A helix lying beside an exposed β-strand edge sets a binder two chemical tasks at once. The strand presents backbone groups that need hydrogen-bond partners, while the helix mixes small hydrophobic patches with long, positively charged side chains. Such a site on a DUF960 domain-containing protein from Brevibacillus was the target of the 116-residue nanobody examined here. All structures and binding outcomes were computed, and none was measured.

Target sequence: MEARKMFSTDRYVTRGVNEVVPIELQRMLWSILEKRQVRGDQLDHLQIFELSAEWVDGEPLQKVLNRQEQPFHEEVIYVDHTENLAIGVTVWIIDSGTYSTALLPEEY

Starting nanobody, numbered sequentially rather than by an antibody scheme: QLQLVESGGGLVQAGGSLRLSCTASGSSSTAGWFRQGPGKEREFVAYIVFEPREWYYADSVKGRFTISRDNAKNTLYLQMNSLKSEDTAVYYCAAQPDDNPDTLVWGKGTRVTVSS

Co-folded model of the target and the binder:
């Protein structure tokens, strides 16, 4: 019996996420989960992404904090793309079994 | 066939620094470090995507460890600063081969021991 891959089925994005998160950063959020799947992580059905900036050598760097509760996991990702930062935004990605959705917490 | 060889492990005092290296023979677009401490499961430490450049860090090492890559030498580095006893582990290099990117290829590991 093959283990089910998480977050790999039909992927949807809400209007709210589209309005505040640049498309290249949206693709990165899904890619983070894909990389965790490849490295054998046990993924929770709810993935939380906190988007912010951190200054490194005088330049703002996009920072993404990915966390989940079961099992507990926290991971920080830095992206070398400075033009369209998303700061102060939280995105949820939820795997509902046959599809997955990226949404803002207030849209749940 | 992608192969990975780690080096640079050793014994170091708490608060000290150590740099690990991983030389790859073969092609990949990502690479990273994992570790397994005594009696613990293997855990993610840091990972780098080469283009576009992305750096991934477990929260426990953020600000202390830096992952980097020398493209010309096909060599991955992990600079470990402010080492703590809980950093004691066997450190493994891993990478996604370009011809089979749904998998990870693993090195044999290099031991790091942090004494108090």
């Amino acid at each position: 019996m093959e283990a089910r891959k998480m977050f790999s089925t039909d992927r949807y994005v809400t209007r709210g996420v589209n309005e505040v998160v640049p498309i290249e950063l949206q693709r990165m959020l899904w890619s983070i989960l894909e990389k965790r799947q490849v490295r054998g992580d046990q993924l929770d059905h709810l993935q939380i992404f906190e988007l912010s900036a951190e200054w490194v050598d005088g330049e703002p760097l996009q920072k993404v904090l990915n966390r989940q509760e079961q099992p507990f996991h926290e991971e920080v990702i830095y992206v070398d793309h400075t033009e369209n930062l998303a700061i102060g935004v939280t995105v949820w990605i939820i795997d509902s079994g046959t599809y997955s959705t990226a949404l803002l917490p207030e849209e749940y | 066939q992608l192969q990975l060889v780690e080096s640079g492990g050793g014994l170091v005092q708490a608060g000290g620094s150590l740099r690990l290296s991983c030389t790859a023979s073969g092609s990949s677009s990502t690479a990273g470090w994992f570790r397994q401490g005594p009696g613990k499961e293997r855990e993610f430490v840091a990972y780098i995507v080469f283009e576009p450049r992305e750096w991934y860090y477990a929260d426990s090492v953020k600000g202390r460890f830096t992952i980097s890559r020398d493209n010309a030498k096909n060599t991955l580095y992990l600079q470990m600063n402010s080492l703590k006893s809980e950093d004691t582990a066997v450190y493994y290099c891993a990478a996604q081969p370009d011809d089979n990117p749904d998998t990870l290829v693993w090195g044999k590991g290099t031991r790091v021991t942090v004494s108090s």

In the starting model, binder residues R53, W55, Y57 and D59 made backbone hydrogen bonds along the target's edge, to D80, Y78, V76 and E74 respectively. Other binder side chains met the target helix at I32, K35, V38 and R39. Each variant was made from the running best, initially this design, and compared with it.

The first swap, Y56W, enlarged a binder aromatic that lay between the target's helix and strand, against I32, K35 and I77. Judged against the running best, it was predicted to diminish binding and was set aside. Tryptophan touched the same three residues, but binder L104 lost contact with target V38. The larger ring may have disturbed the fit farther along the helix.

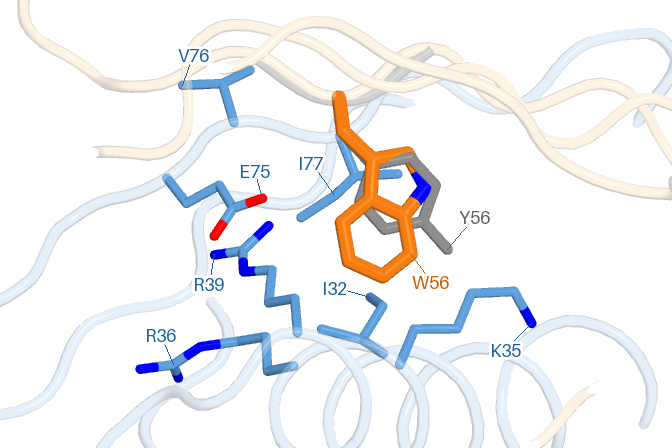
Y56W beside target I32, K35 and I77, with the old side chain in gray, the new one in orange and target residues in blue. Dashes in these pictures mark polar contacts in a single prediction; only those that persist from model to model count as bonds in the text.

Q96G removed a binder side chain that rested on V38 of the target helix. With this swap, modelled binding came out weaker than for the running best, so glutamine stayed. Glycine made no lasting target contact, and a new salt bridge from binder K62 to the target's E54 evidently did not compensate. Uncovering V38 and loosening the backbone were both plausible costs.

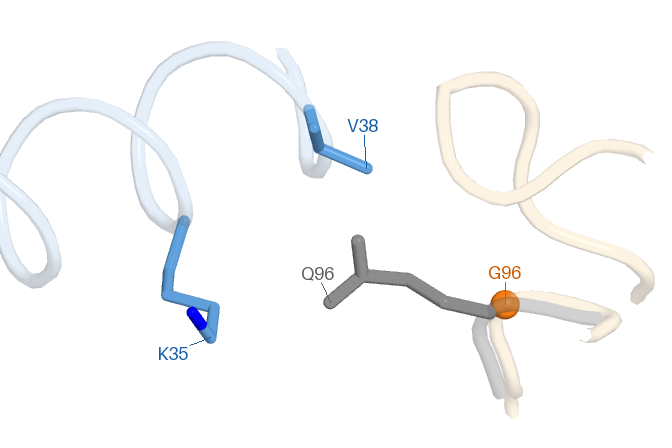
Q96G near target K35 and V38.

E54T placed a short, neutral side chain within the binder's strand-pairing segment, where glutamate had lain against target V79. The predicted change in binding was a large decrease, and the swap was dropped. The variant could not be placed reliably on the target, so its contacts were unknown. Threonine may have lacked the reach or the charge needed here.

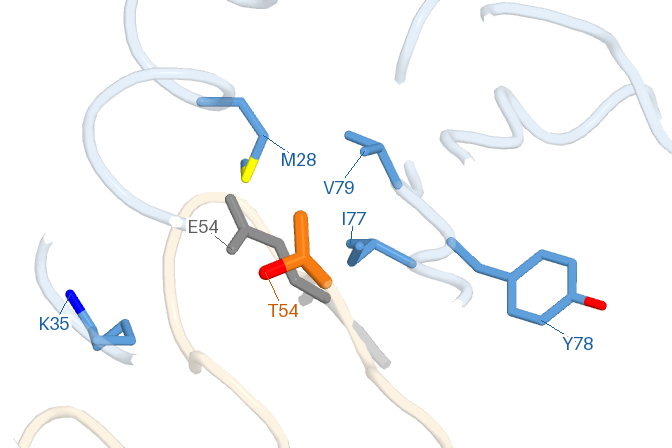
E54T with target M28, K35, I77, Y78 and V79.

R53S and L104T shortened two binder side chains together. R53 had leaned on target D80 as well as bonding to its backbone, and L104 had covered target V38 and R39. As long as both swaps were included, the binder was predicted to fall far short of the running best, and neither was kept. No dependable binding geometry emerged. Packing was perhaps lost on both sides of the site, but the two effects could not be separated.

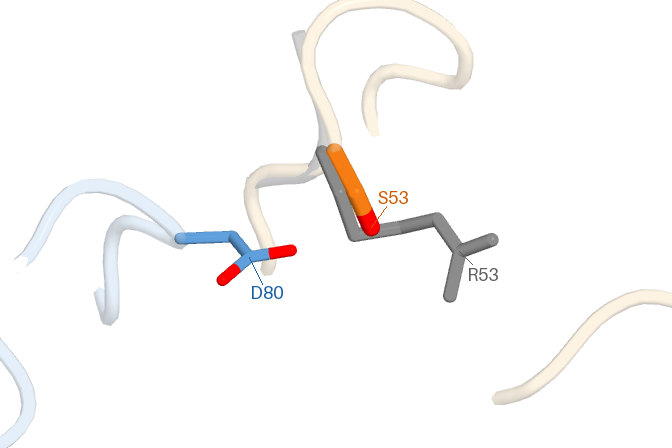
R53S near target D80, with the variant laid onto the earlier design's pose.

V49T exchanged a methyl group for a hydroxyl on a binder residue touching target K35. The swap was expected to strengthen the complex, and this variant became the running best. Threonine kept the K35 contact, binder T30 joined it there, and binder Y47 met target R39, although L104 left target V38. A more polar residue of similar shape may have suited the surroundings of the lysine and let its neighbours settle against the helix.

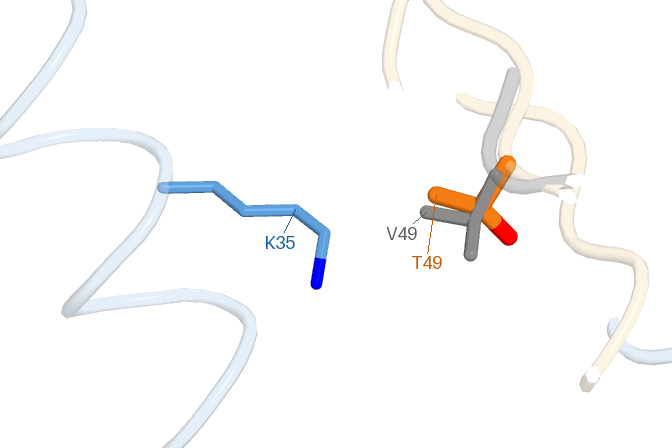
V49T beside target K35.

T49P then replaced that threonine, which lay against target K35, with proline. Judged against the running best, it gave greatly diminished predicted binding, and T49 was retained. The model found no trustworthy placement for the nanobody. Proline lacks an amide hydrogen and restricts backbone angles, so it may have distorted the binder strand leading into the pairing segment.

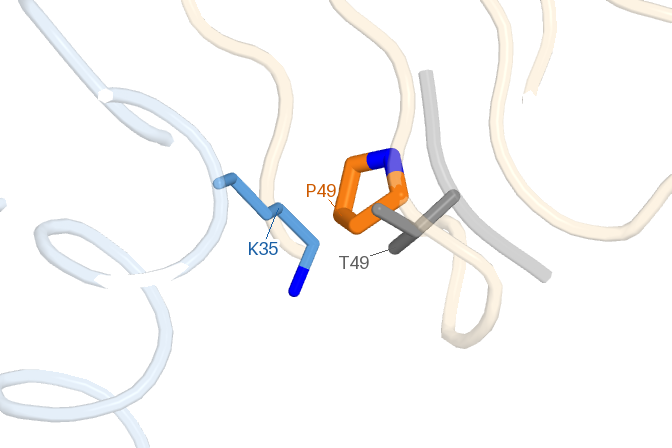
T49P near target K35, with the variant superimposed on the earlier design's pose.

The next variant combined E51S, at a binder position without lasting target contact, and Y56W, at the tyrosine touching target I32, K35 and I77. With the pair, computed binding came out stronger, and both swaps joined V49T in the running best. S51 still made no steady contact, and W56 kept the same three partners. Binder E54 gained target I77, while T49 eased away from target K35. Since Y56W alone had been unfavorable in the starting design, the gain could have come from removing the charge at 51, from a better fit of tryptophan alongside T49, or from the combination.

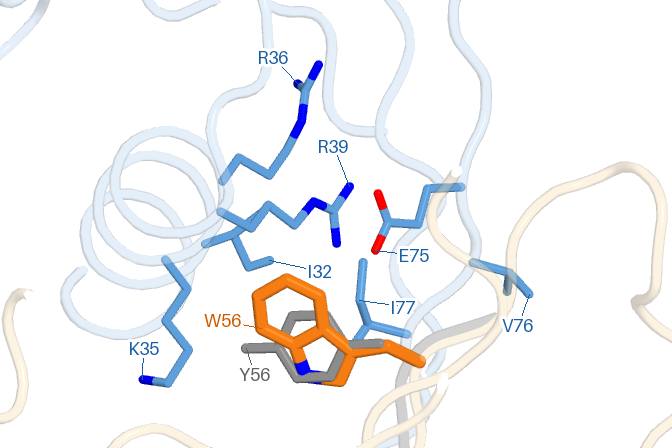
Y56W among target I32, K35, R36, R39 and I77.

P101W put a bulky aromatic in the binder's third antigen-binding loop, where proline had only grazed target V38. The computed effect on binding was a large decrease, and proline stayed. No reliable complex was obtained, and so faint an original contact did not explain the loss. Proline may have held the loop in shape, or tryptophan may have been too large to fit.

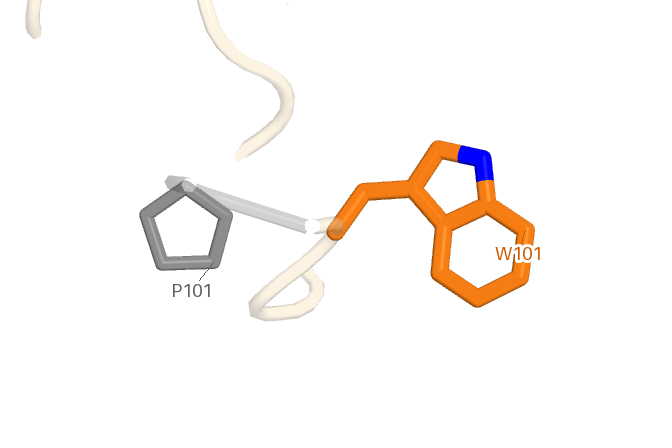
P101W, with the variant laid onto the earlier design's pose and no target residue close enough to be drawn.

W55R and Q96E introduced two charges into the binder. W55 had bonded to the backbone of target Y78 and rested on Y78 and D80, while Q96 had touched target V38. With both included, the binder was predicted to underperform the running best by a wide margin, and the pair was discarded. The nanobody shifted: R55 bonded to the backbone of target D80 instead, and E96 formed a salt bridge with target K35. Binder F44 lost target R39 and E75, and binder Y47 also lost R39. The new ion pair apparently could not repay the lost aromatic packing, though either swap might have caused the shift.

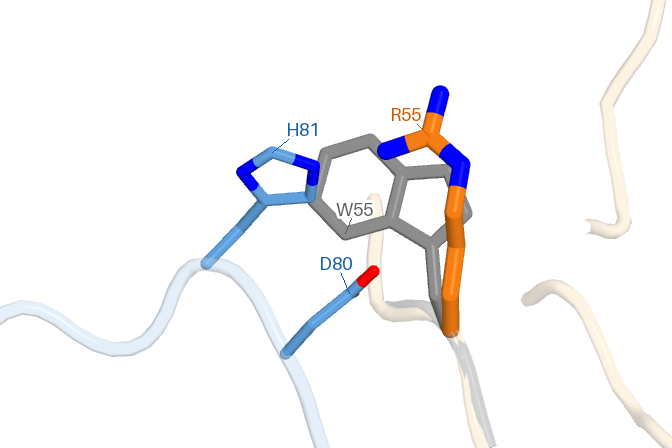
W55R near target D80 and H81, with the old binder laid onto the new pose.

T30W and T103Y enlarged two binder loop threonines, the first in contact with target K35 and the second just brushing target V38. Together they were expected to weaken the complex severely and were not carried forward. The binding geometry became uncertain. One or both rings may have been too bulky for the space beside the helix.

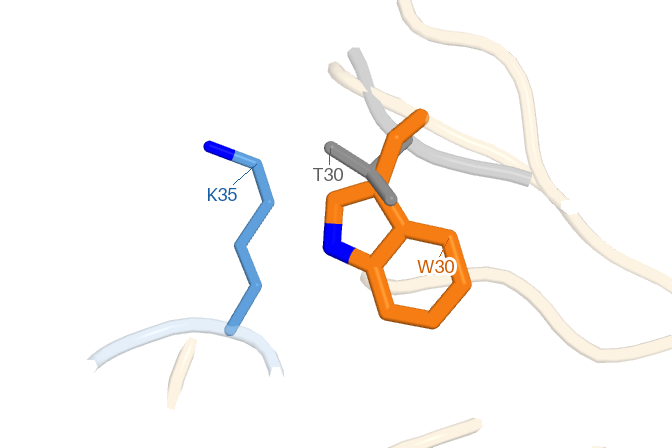
T30W near target K35, with the variant superimposed on the earlier design's pose.

W56Q substituted a flexible amide for the binder ring spanning target I32, K35 and I77. Judged against the running best, it sharply diminished modelled binding, so W56 remained. Glutamine touched target E75 and I77 but no longer packed against the helix, and binder Y57 and D59 lost their packing with target V76 and E74 respectively. Target K35 gained a hydrogen bond from binder T49 and a salt bridge from binder E54. These polar links seemed a poor substitute for an aromatic bridge between helix and strand.

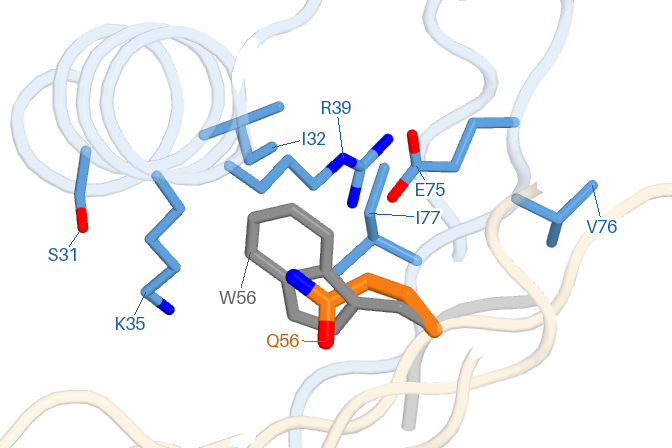
W56Q with target I32, K35, E75 and I77.

Y47Q and W55R removed two binder aromatics, one lying on target R39 and the other on target Y78 and D80. With these swaps, predicted binding came out far weaker than for the running best, and both were dropped. The variant had no credible docked arrangement. Both variants containing W55R had thus fared badly, which suggested a need for a ring at 55, although neither tested that swap alone.

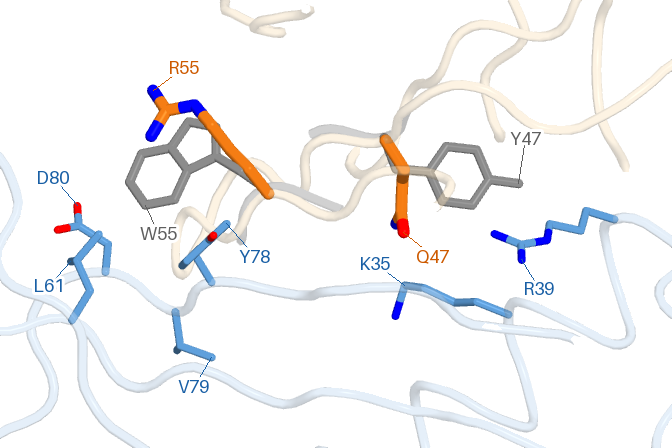
W55R and Y47Q near target R39, Y78 and D80, with the variant laid onto the earlier design's pose.

W55F and W56Y made two adjacent binder rings smaller, the first having covered target Y78 and D80 and the second target I32, K35 and I77. The predicted change in binding was a decrease, and both tryptophans were kept. The smaller rings preserved those contacts and the backbone bond to Y78. Binder T49 regained target K35, while binder E54 lost target I77. Reduced buried surface was a possible cause, and keeping aromatic character may have limited the damage.

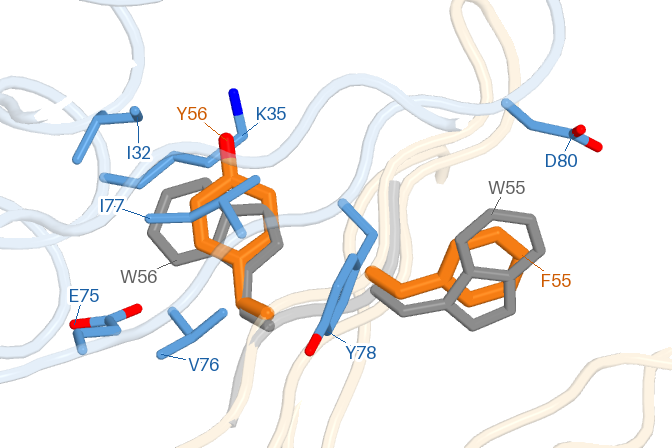
W55F and W56Y with target I32, K35, I77, Y78 and D80.

E54V placed a small hydrophobic residue where the binder's glutamate now touched target M28, I77 and V79. As long as it carried valine here, the binder was expected to trail the running best by far, and glutamate stayed. Valine kept M28 and V79 but lost I77, a small change for so large an effect. Like threonine, it is short, uncharged and branched near the backbone, so length, charge or shape probably mattered more than matching the hydrophobic neighbours.

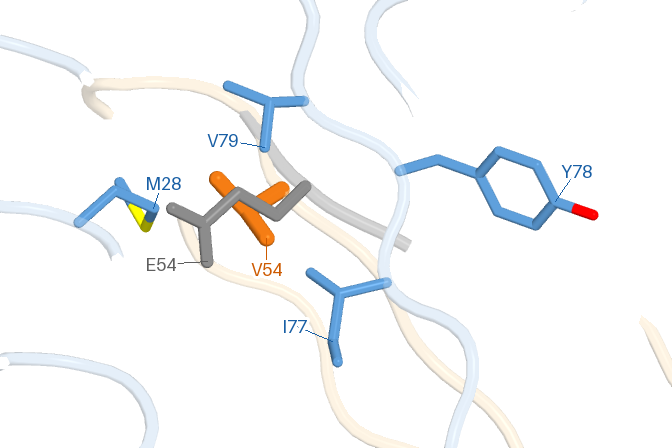
E54V beside target M28, I77, Y78 and V79.

T49Q lengthened a binder residue that by now only skimmed target K35, and R53T shortened the one resting on target D80. The pair was expected to weaken the complex and was not adopted. Q49 formed a hydrogen bond to K35, while T53 kept its backbone bond to D80 but lost the packing. That loss may have outweighed the new bond, or glutamine may itself have fitted poorly.

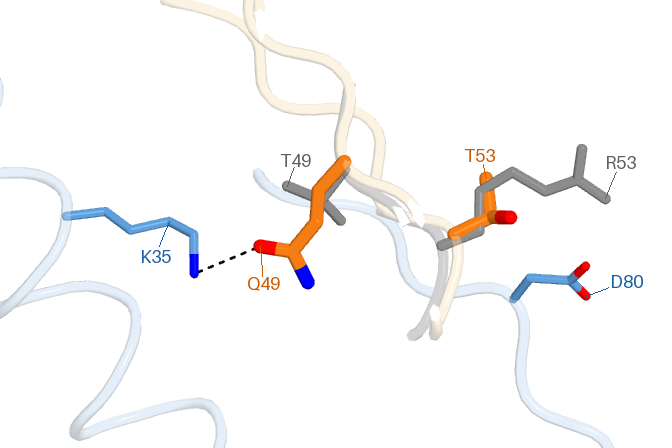
R53T and T49Q with target D80 and K35.

Y47W and L104V altered two binder residues that both lay against target R39. Judged against the running best, they greatly diminished computed binding, and neither was kept. W47 scarcely reached R39, whereas V104 touched both V38 and R39. Binder T49 took over from T30 on target K35, and binder Y57 lost its packing with target V76. The changes suggested a less snug fit across the site, which could not be assigned to either swap.

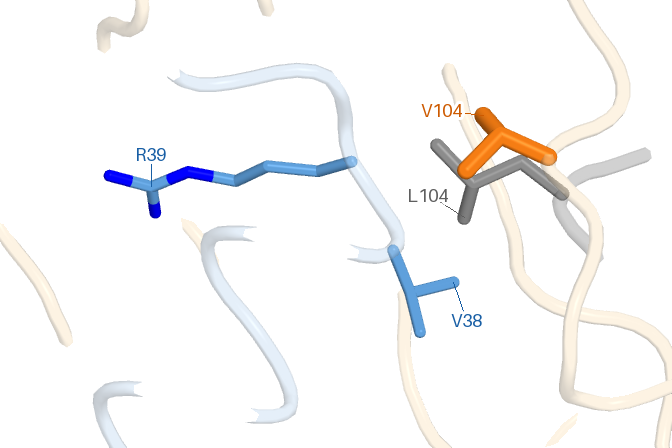
L104V beside target V38 and R39.

D102E added one methylene to an acidic binder loop residue at the fringe of target V38. With this swap, predicted binding came out about equal to the running best, which was left unchanged. Glutamate made the same marginal contact, consistent with a peripheral position that tolerated a slightly longer side chain of the same charge.

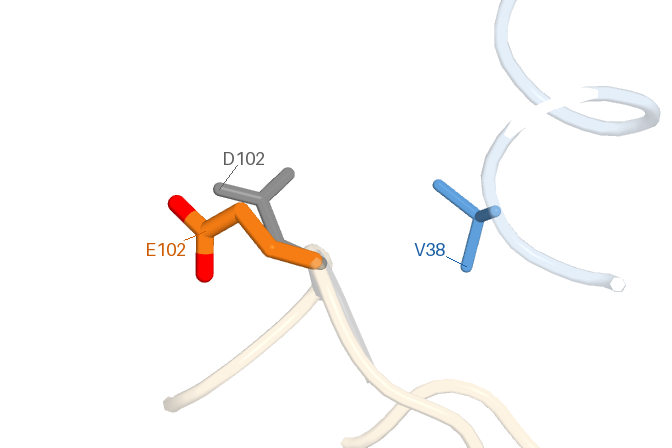
D102E near target V38.

The best design overall carried V49T, E51S and Y56W. It was predicted to bind far better than the starting nanobody, and its interface was modelled with confidence.

Final sequence: QLQLVESGGGLVQAGGSLRLSCTASGSSSTAGWFRQGPGKEREFVAYITFSPREWWYADSVKGRFTISRDNAKNTLYLQMNSLKSEDTAVYYCAAQPDDNPDTLVWGKGTRVTVSS

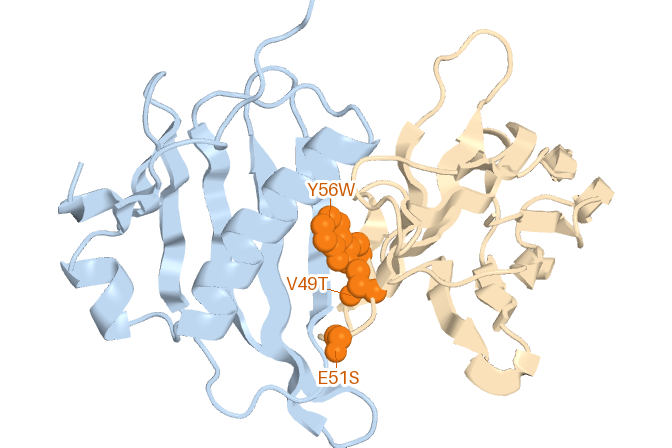
The whole final complex, with the target in pale blue, the binder in pale orange and the side chains that differ from the start as orange spheres.

Taken together, the predictions favored a binder that paired with the strand edge while covering the neighbouring helix. Binder positions 53, 55, 57 and 59 supplied the backbone bonds to target D80, Y78, V76 and E74. Along that segment, the preferred design had a long arginine at 53, glutamate at 54 reaching target M28, I77 and V79, and aromatics at 55 to 57. The ring at 56 joined helix to strand, with tryptophan favored only in the company of T49 and S51. On the helix side, binder F34, F44, Y47 and L104 surrounded target R39, Q96 covered target V38, and small polar threonines at 30 and 49 sat by target K35.

The predictions disfavored short branched residues at binder position 54, glutamine at 56, glycine at 96, proline at 49 and tryptophan in place of P101. On the less direct evidence of paired swaps, they also argued against arginine at 55, shortening R53, replacing Y47 or L104, and adding bulky rings at 30 and 103. New salt bridges to target K35 did not rescue predicted binding in the variants that had given up aromatic packing.